# Nanobody substitutions against a FadR family transcriptional regulator

The target is a FadR family transcriptional regulator: MGKLMTQRSDRPSKRTGTKLHPIAETLQAANTGVAQAVVNRILDLVRTGMLRSGDRLPSERELIEILNISRPSLREAIRALSTLGVVDSRHGGGAYITSLDARTLLAPLDFFLSLTPSNLADVFESRRIIEIEIARKAAVNAGDADVEALNGMLVAHENVLADPVGFRILDAQFHGRLWHMSGNTVLDRIAYGLYNMGLDVRRRATEDIALIRRSLGEHKRIVRAVADHDAVGAAEAMSAHLDHIEESTRAMIESDVAALSRISALRR

The starting nanobody, numbered sequentially along its chain, is: EVQLVESGGGLVQAGESLRLSCAASGSISDYYSVGWYRQPPGKQREGVAAITLLGNIFYAESVKGRFAISKANAKNTVYLQMNSLRPEDTAVYYCKVSTPSADYWGQGTQVTVSS

A model of the two together, with the target as the first chain:
């Protein structure tokens, strides 16, 4: 991060005779004119619950006038908040606080994790810790509607054995249902983020029909345990499934590296 | 096509121990997982303990710390050591193995724990 100081003074402006939006009063009291200070203050308001999902921010013009900052500085702050997934601009104007769900907030981390080779092992270690416990909870919590939905997904999966795109959609829906069945919204959010980390790296493994067929069998074992309210069996079945996904993903990465080396040798 | 034979059940008093054995007709090193289940009188069958192919072990909360699952690959045998037995542990105990294609069950062995 570079310097965020602008042409504007750090001096706080005097309070006028006009009522201020509560967020504007808070920002003005921070005695800052820089974009980073605005970002940090809005994040504080979100963390403390003063700004909640769906809330609208004051307009750009209102914030510029109240905070005595430049339009470029404010736009930089809003852009940063949008990149973090905290703020969204909607059709018809205005900036709103997002749903603040884990999918949105973890999306930038997917790229970061793709840059280091050790991140696959760390992601799968974390997935095991979270998703094995989720599977155990899903087995305890399962109702008739849950079991019906999971069985329907197994039938749909059989119809997409030669359709990698269809498989990936159903795989996401299948795991998403299990996370929801944990009855813990924090676990659900965390599992969603972990599942999506390195998704592009796993893409090749999910295009291999033999591996897709193996995944169907593994999903059947998980659903059977969940339907039977078998927490031990669900934990075991999920553990085995995650082991096979990691092994398959690692094998595809190693194959790609070998292929690239052969191509480089041939160009010489 | 896997055959499983449980042994070691019986009648014991609360606080005593039993060791169950399950002999498999095939190599247990080829199985996805092996485990022990039980069916208490008038209740549904429930999972007690399991070992995955990679050696991860899972227990039901009601038996954690009292029961220990193990396997001896050279003998194609799965064990369940049951310590500090309680009347609530009374059940028919079943061995289960999972292969890539199917689950296989033993015929069960009765464990009765008197107070």
């Amino acid at each position: 991060m570079g310097k965020l100081m602008t042409q504007r003074s750090d001096r706080p402006s005097k309070r006028t005779g006009t009522k201020l939006h509560p967020i504007a009063e808070t920002l003005q009291a921070a005695n800052t004119g820089v974009a980073q200070a605005v970002v940090n203050r809005i994040l504080d308001l979100v963390r403390t619950g003063m700004l909640r999902s769906g809330d609208r921010l004051p307009s750009e013009r209102e914030l510029i006038e109240i905070l005595n900052i430049s339009r470029p500085s404010l736009r930089e702050a809003i852009r940063a908040l949008s990149t973090l997934g905290v703020v969204d601009s909607r059709h018809g104007g205005g900036a709103y606080i997002t749903s603040l769900d884990a999918r949105t907030l973890l999306a930038p981390l997917d790229f970061f994790l793709s840059l280091t080779p050790s991140n696959l092992a760390d992601v799968f270690e974390s997935r095991r810790i979270i998703e094995i416990e989720i599977a155990r909870k899903a087995a305890v919590n399962a109702g008739d509607a849950d079991v019906e939905a999971l069985n329907g997904m197994l039938v749909a999966h059989e119809n997409v054995l030669a359709d990698p795109v269809g498989f990936r959609i159903l795989d996401a829906q299948f795991h998403g249902r299990l996370w929801h069945m944990s009855g813990n919204t924090v676990l659900d959010r965390i599992a969603y983020g972990l599942y999506n980390m390195g998704l592009d790296v796993r893409r090749r493994a999910t295009e291999d029909i033999a591996l897709i067929r193996r995944s169907l069998g593994e999903h059947k074992r998980i659903v059977r345990a969940v339907a039977d309210h078998d927490a031990v069996g669900a934990a075991e079945a999920m553990s085995a499934h995650l082991d096979h996904i990691e092994e398959s993903t690692r094998a595809m990465i190693e194959s790609d590296v070998a292929a690239l080396s052969r191509i480089s040798a041939l160009r010489r | 096509e896997v055959q499983l034979v449980e042994s070691g059940g019986g009648l014991v008093q609360a606080g005593e121990s039993l060791r169950l054995s399950c002999a498999a007709s095939g190599s247990i090193s080829d199985y996805y997982s092996v485990g022990w289940y039980r069916q208490p009188p008038g209740k549904q069958r429930e999972g007690v303990a399991a070992i995955t192919l990679l050696g991860n072990i899972f227990y039901a909360e009601s038996v954690k710390g009292r029961f220990a699952i193990s396997k001896a690959n050279a003998k194609n045998t799965v064990y369940l050591q049951m310590n500090s037995l309680r009347p609530e542990d009374t059940a028919v105990y079943y061995c289960k193995v999972s292969t890539p294609s199917a689950d296989y069950w033993g015929q069960g062995t009765q464990v009765t724990v008197s107070s």

Every structure and binding outcome here is a computed prediction, not a laboratory measurement.

## Round 1: F58V

The starting design is the first reference. Its Phe58, in CDR2, rests against target residues Ile132, Ala235, Glu236 and Ser239. With valine here, predicted affinity is lower, and the reference stands.

Val58 reaches only the target's Val232 and Ala235. New contacts elsewhere, including a salt bridge from binder Lys96 to target Glu236, do not compensate. The smaller side chain probably covers this patch less fully than the ring.

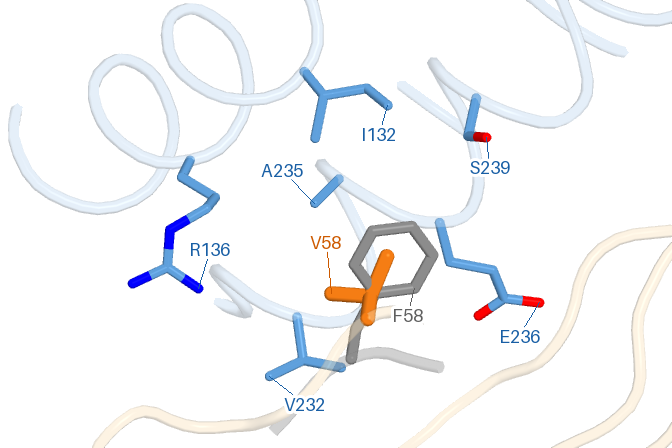
F58V beside target Ile132, Val232, Ala235, Glu236 and Ser239, with the old side chain gray, the new one orange and target residues blue. Only one of the repeated predictions is pictured each time, with dashes for its possible hydrogen bonds; the description keeps to bonds found in a majority of the models.

## Round 2: Y32W

Tyr32 in CDR1 only grazes the target's Arg214, Glu218 and Arg221. The tryptophan variant is expected to be a much weaker binder and is dropped.

It has no reliable modelled placement, so its contacts cannot be read. The larger double ring may be hard to fit beside these long, charged side chains.

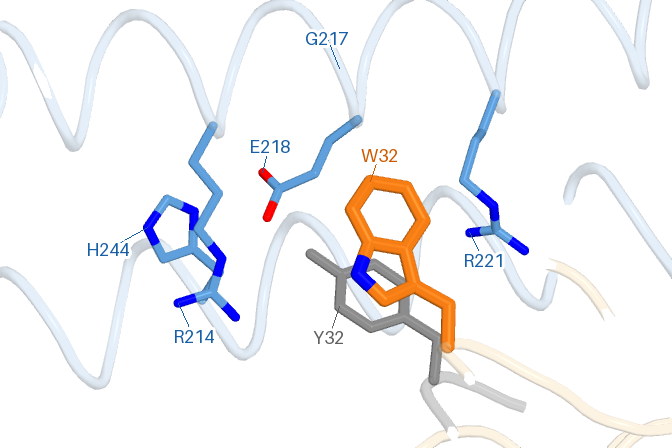
Y32W near target Arg214, Glu218, Arg221 and His244.

## Round 3: A102G

Ala102 in CDR3 makes no lasting contact with the target. Replacing it with glycine improves predicted binding, and this design becomes the reference.

Gly102 makes no lasting contact either, but binder Ser33 gains a hydrogen bond to target Arg221. The effect seems indirect, perhaps a small shift in the loops, and the contacts at position 102 do not explain it.

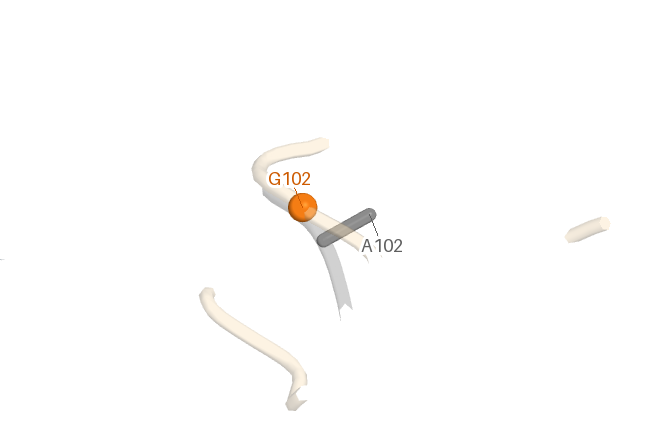
A102G, with no target residue close enough to be drawn.

## Round 4: P100N

Pro100, also in CDR3, has no consistent partner on the target. With asparagine in its place, predicted affinity is higher, so P100N joins A102G in the reference.

Asn100 lies against target Gly217 and Glu218, and its backbone forms a hydrogen bond with target Arg224. Proline restricts backbone geometry, so removing it plausibly lets the loop settle against this helix.

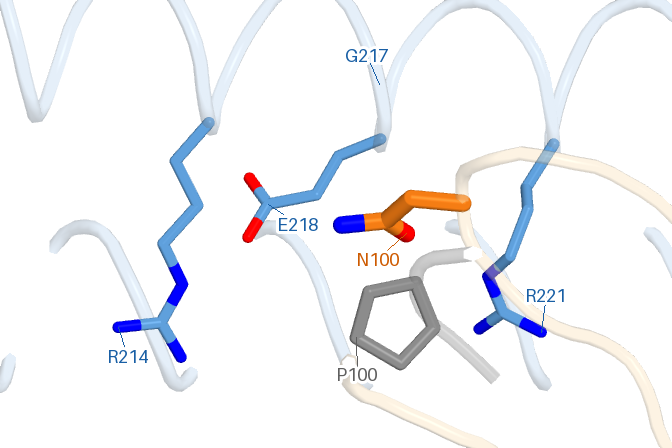
P100N beside target Arg214, Gly217, Glu218 and Arg221.

## Round 5: F58V

In the updated reference, binder Phe58 still covers target Ile132, Ala235, Glu236 and Ser239. Valine again reduces predicted binding, and phenylalanine stays.

Val58 meets only target Val232 and Ala235. Binder Ser98 gains a hydrogen bond to target Glu236, but it and Ser33 lose theirs to target Arg221, and binder Thr52 leaves Glu236. Shrinking this side chain appears to disturb contacts well beyond its own patch.

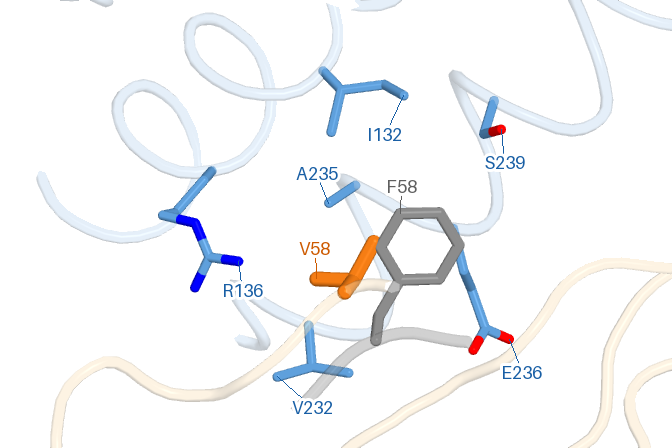
F58V among target Ile132, Arg136, Val232, Ala235, Glu236 and Ser239.

## Round 6: S101E

Ser101 in CDR3 brushes the target's Arg224. The glutamate variant is expected to be a weaker binder and is not kept.

Glutamate could in principle pair with arginine, but Glu101 finds no stable partner, and binder Ser98 loses its hydrogen bond to target Arg221. In this setting, the added charge seems to unsettle the loop without earning a salt bridge.

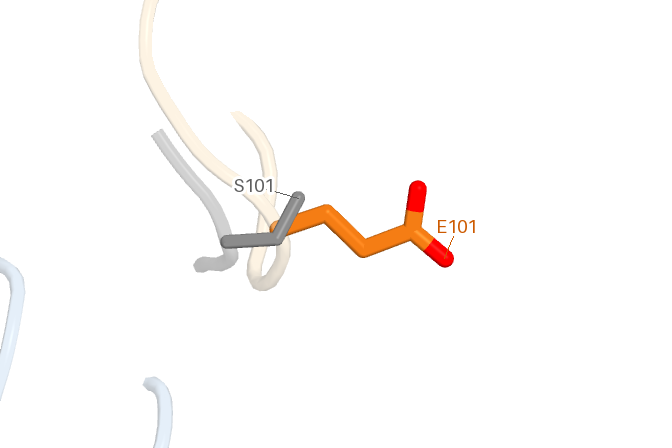
S101E, with no target residue near enough to appear.

## Round 7: Y31I + S33R + A50V + F58Y

In CDR1, Tyr31 has no persistent target contact, while Ser33 forms hydrogen bonds with target Arg221 and Glu236. In CDR2, Ala50 sits against the same Glu236, and Phe58 covers its usual patch. With all four replaced, predicted affinity is far lower, and the reference is retained.

The complex cannot be modelled with confidence, and no single substitution can be blamed. Three of them enlarge side chains around target Glu236, so crowding is one possibility.

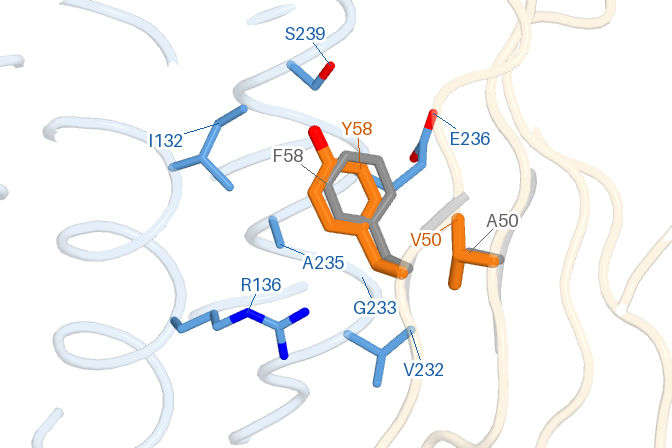
F58Y and A50V laid onto the earlier design's pose, near target Ile132, Val232, Ala235, Glu236 and Ser239.

## Round 8: Y32P + S33A + N56R + S101E

Binder Tyr32 now has no regular target contact, Ser33 bonds to target Arg221 and Glu236, and Ser101 skims target Arg224. Asn56 in CDR2 forms hydrogen bonds with target Ser239 and Asp243. Together, the four substitutions improve predicted binding, and all enter the reference.

Pro32 nestles against target Arg221, and Ala33 still touches Glu236 despite losing serine's hydrogen bonds. Arg56 makes a salt bridge with target Asp243 and lies alongside target Arg128, a like charge. Glu101 remains marginal to the interface.

The salt bridge and the proline's packing are plausible contributors, but this round cannot separate them. S101E, unfavorable alone in round 6, may be tolerated here or simply outweighed.

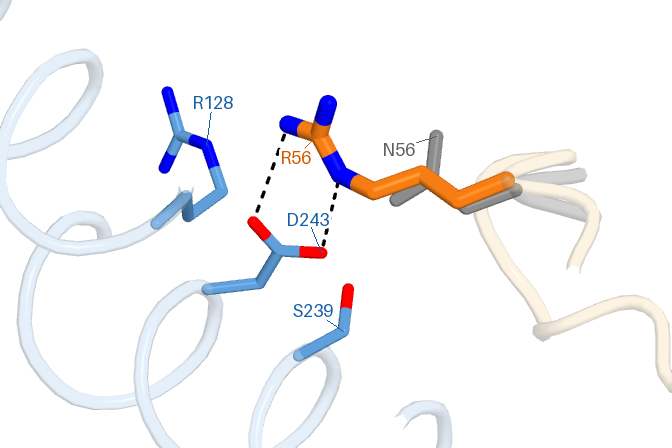
N56R beside target Arg128, Ser239 and Asp243.

## Round 9: L54I

Leu54 in CDR2 leans on the target's Asp243. Isoleucine leaves predicted binding essentially unchanged, so the reference keeps leucine.

Ile54 makes the same contact. The two side chains match in size and differ in branching, a distinction that apparently matters little here.

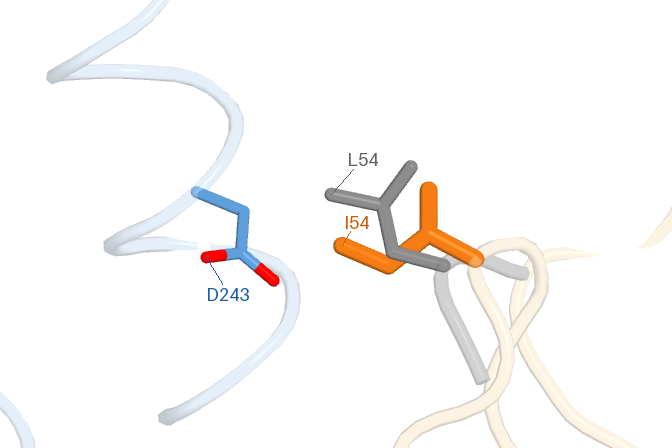
L54I next to target Asp243.

## Round 10: L54A + F58M + N100D + G102I

Binder Leu54 touches target Asp243, and Phe58 spans the patch from Ile132 to Ser239. In CDR3, Asn100 rests on target Gly217 and Gly102 grazes Arg224. Predicted affinity is about the same after all four substitutions, and none is carried forward.

Ala54 nearly loses touch with Asp243, while Met58 keeps most of the ring's contacts, giving up Ser239. Asp100 stays on Gly217 and adds a backbone hydrogen bond to Arg224, which Ile102 only skims. Binder Glu101 gains a salt bridge to target Lys220 and a backbone bond to Arg224, but binder Ser98 loses its bond to Arg221. Gains and losses may cancel.

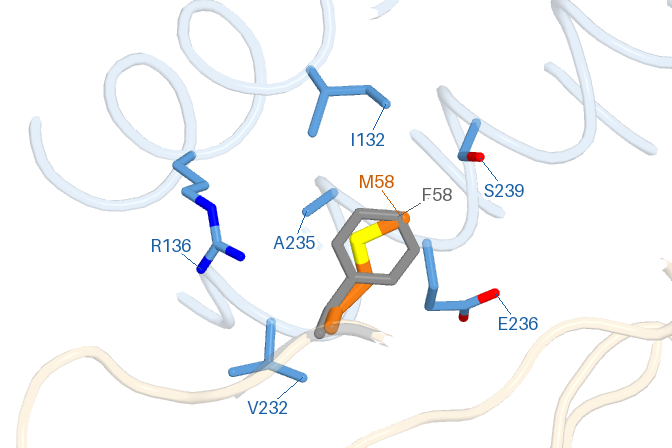
F58M near target Ile132, Ala235, Glu236 and Ser239.

## Round 11: R56K + F58N + K96H + T99D

Binder Arg56 and Lys96 form salt bridges with target Asp243 and Asp230, respectively. Phe58 covers the patch around target Ala235, and the backbone of Thr99 bonds to target Arg224. Replacing all four sharply reduces predicted binding, and the variant is set aside.

No trustworthy placement emerges. Lysine keeps the charge at position 56 but has less reach, asparagine is small and polar, and histidine is usually neutral. Several anchors may be compromised at once, though their shares are unknown.

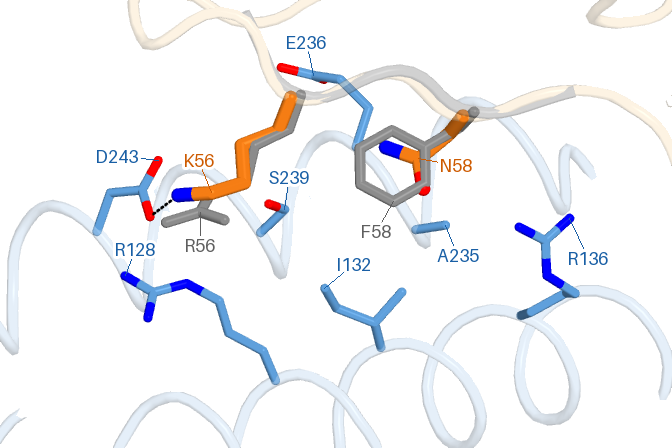
F58N and R56K near target Arg128, Ile132, Ala235, Glu236, Ser239 and Asp243.

## Round 12: R56L

Binder Arg56 pairs with target Asp243 while lying against target Arg128. With leucine here, the design is expected to be a far weaker binder, so arginine stays.

Leu56 makes only glancing contact with target Ser239 and Asp243. It removes the like-charge encounter, but offers neither arginine's salt bridge nor the earlier asparagine's hydrogen bonds. This isolated substitution suggests that the site needs a polar partner.

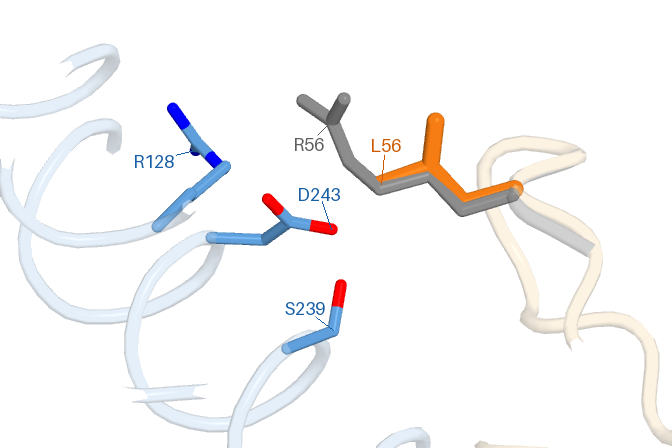
R56L beside target Arg128, Ser239 and Asp243.

## Round 13: F58V

Binder Phe58 retains its contacts with target Ile132, Ala235, Glu236 and Ser239. This time valine leaves predicted affinity roughly level, and the reference does not change.

Val58 now touches target Glu236 as well as Val232 and Ala235, with no losses elsewhere. The round 8 substitutions may hold the interface well enough to make the ring less necessary. A substitution's cost can depend on the surrounding sequence.

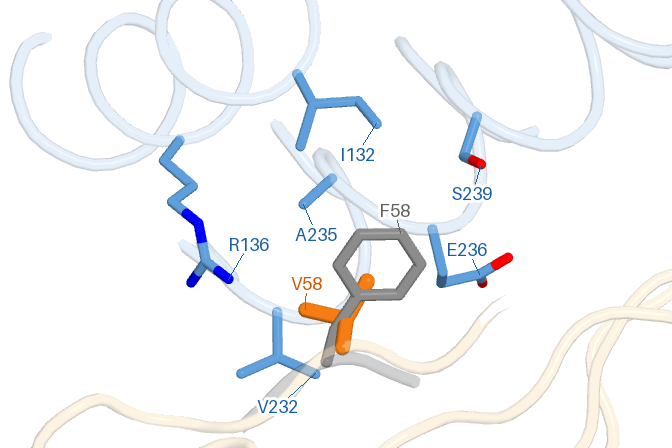
F58V facing target Ile132, Val232, Ala235, Glu236 and Ser239.

## Round 14: G102D

Binder Gly102 makes only faint contact with target Arg224. Predicted binding holds steady with aspartate, which is not adopted.

Asp102 is just as peripheral and forms no salt bridge. Its tolerance also argues against crediting round 3 simply to glycine's flexibility.

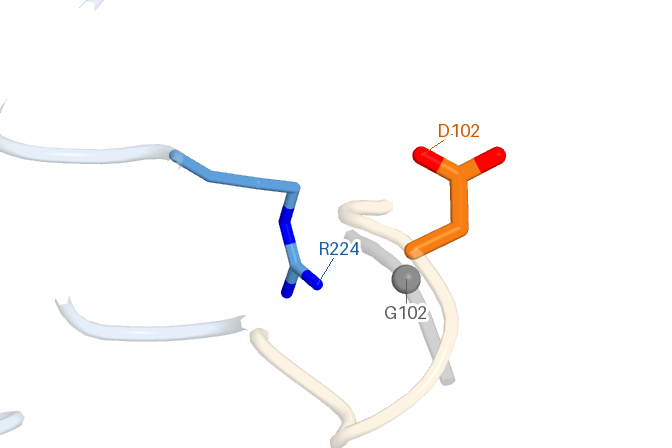
G102D near target Arg224.

## Round 15: L54Y

Binder Leu54 has target Asp243 as its partner. The tyrosine variant is expected to bind about as well as the reference, which remains in place.

Tyr54 forms hydrogen bonds with target Arg214 and Glu247 and lies against Ala240, Asp243 and His244. The extra contacts bring no clear predicted gain, perhaps because these polar groups must give up water to make them.

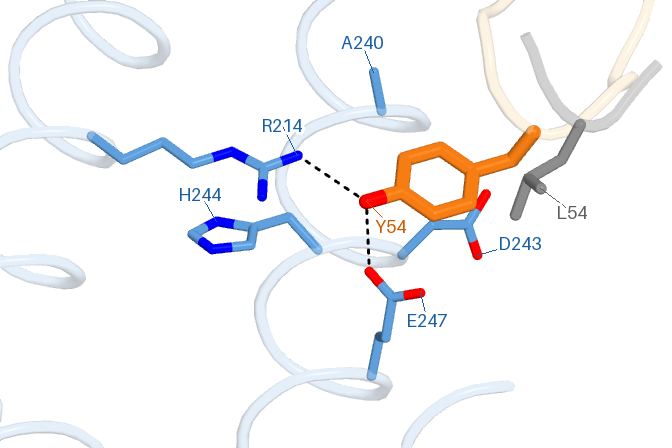
L54Y among target Arg214, Ala240, Asp243, His244 and Glu247.

## The resulting design

The best design overall comes from round 8 and carries Y32P + S33A + N56R + P100N + S101E + A102G. Its predicted affinity is far higher than the starting nanobody's, and its interface is modelled with confidence.

Its sequence is: EVQLVESGGGLVQAGESLRLSCAASGSISDYPAVGWYRQPPGKQREGVAAITLLGRIFYAESVKGRFAISKANAKNTVYLQMNSLRPEDTAVYYCKVSTNEGDYWGQGTQVTVSS

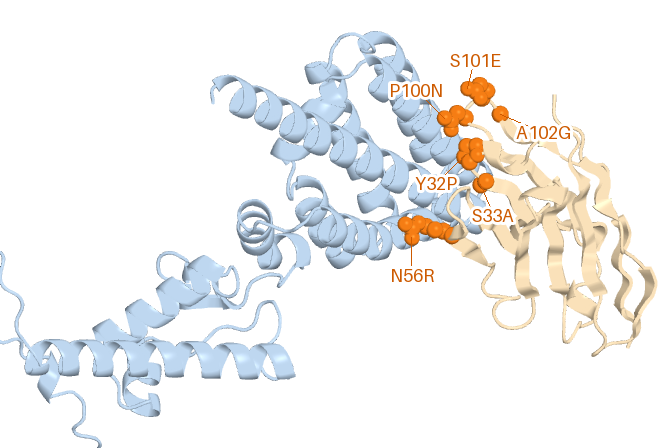
The whole final complex, with the target pale blue, the binder pale orange and side chains that differ from the start shown as orange spheres.

## What this target wants from a binder

The predictions favor a binder that matches the charges on this largely helical surface. Binder Arg56 has the clearest support, as a long, positive partner for target Asp243. Binder Lys96 and framework Tyr37 hold target Asp230, binder Asp103 pairs with Arg224, and the backbone of binder Tyr59 bonds to Arg136, although none of these is tested alone.

Phenylalanine is the safest choice at binder position 58, over target Ile132 and Ala235; valine matches it only in the most developed design. Compact binder residues Ala33, Ala50 and Thr52 surround target Glu236, and Pro32 fits against Arg221. In CDR3, the models prefer asparagine to proline at position 100, with Ser98 and the Thr99 backbone bonding to target Arg221 and Arg224. Glycine outperforms alanine at binder position 102, but that position and 54 accept other side chains without predicted gain.

The predictions argue against leucine at binder position 56, tryptophan at 32, and combinations that crowd target Glu236 or replace several anchors at once. They also give no reason to add an acidic residue merely because a target arginine is nearby.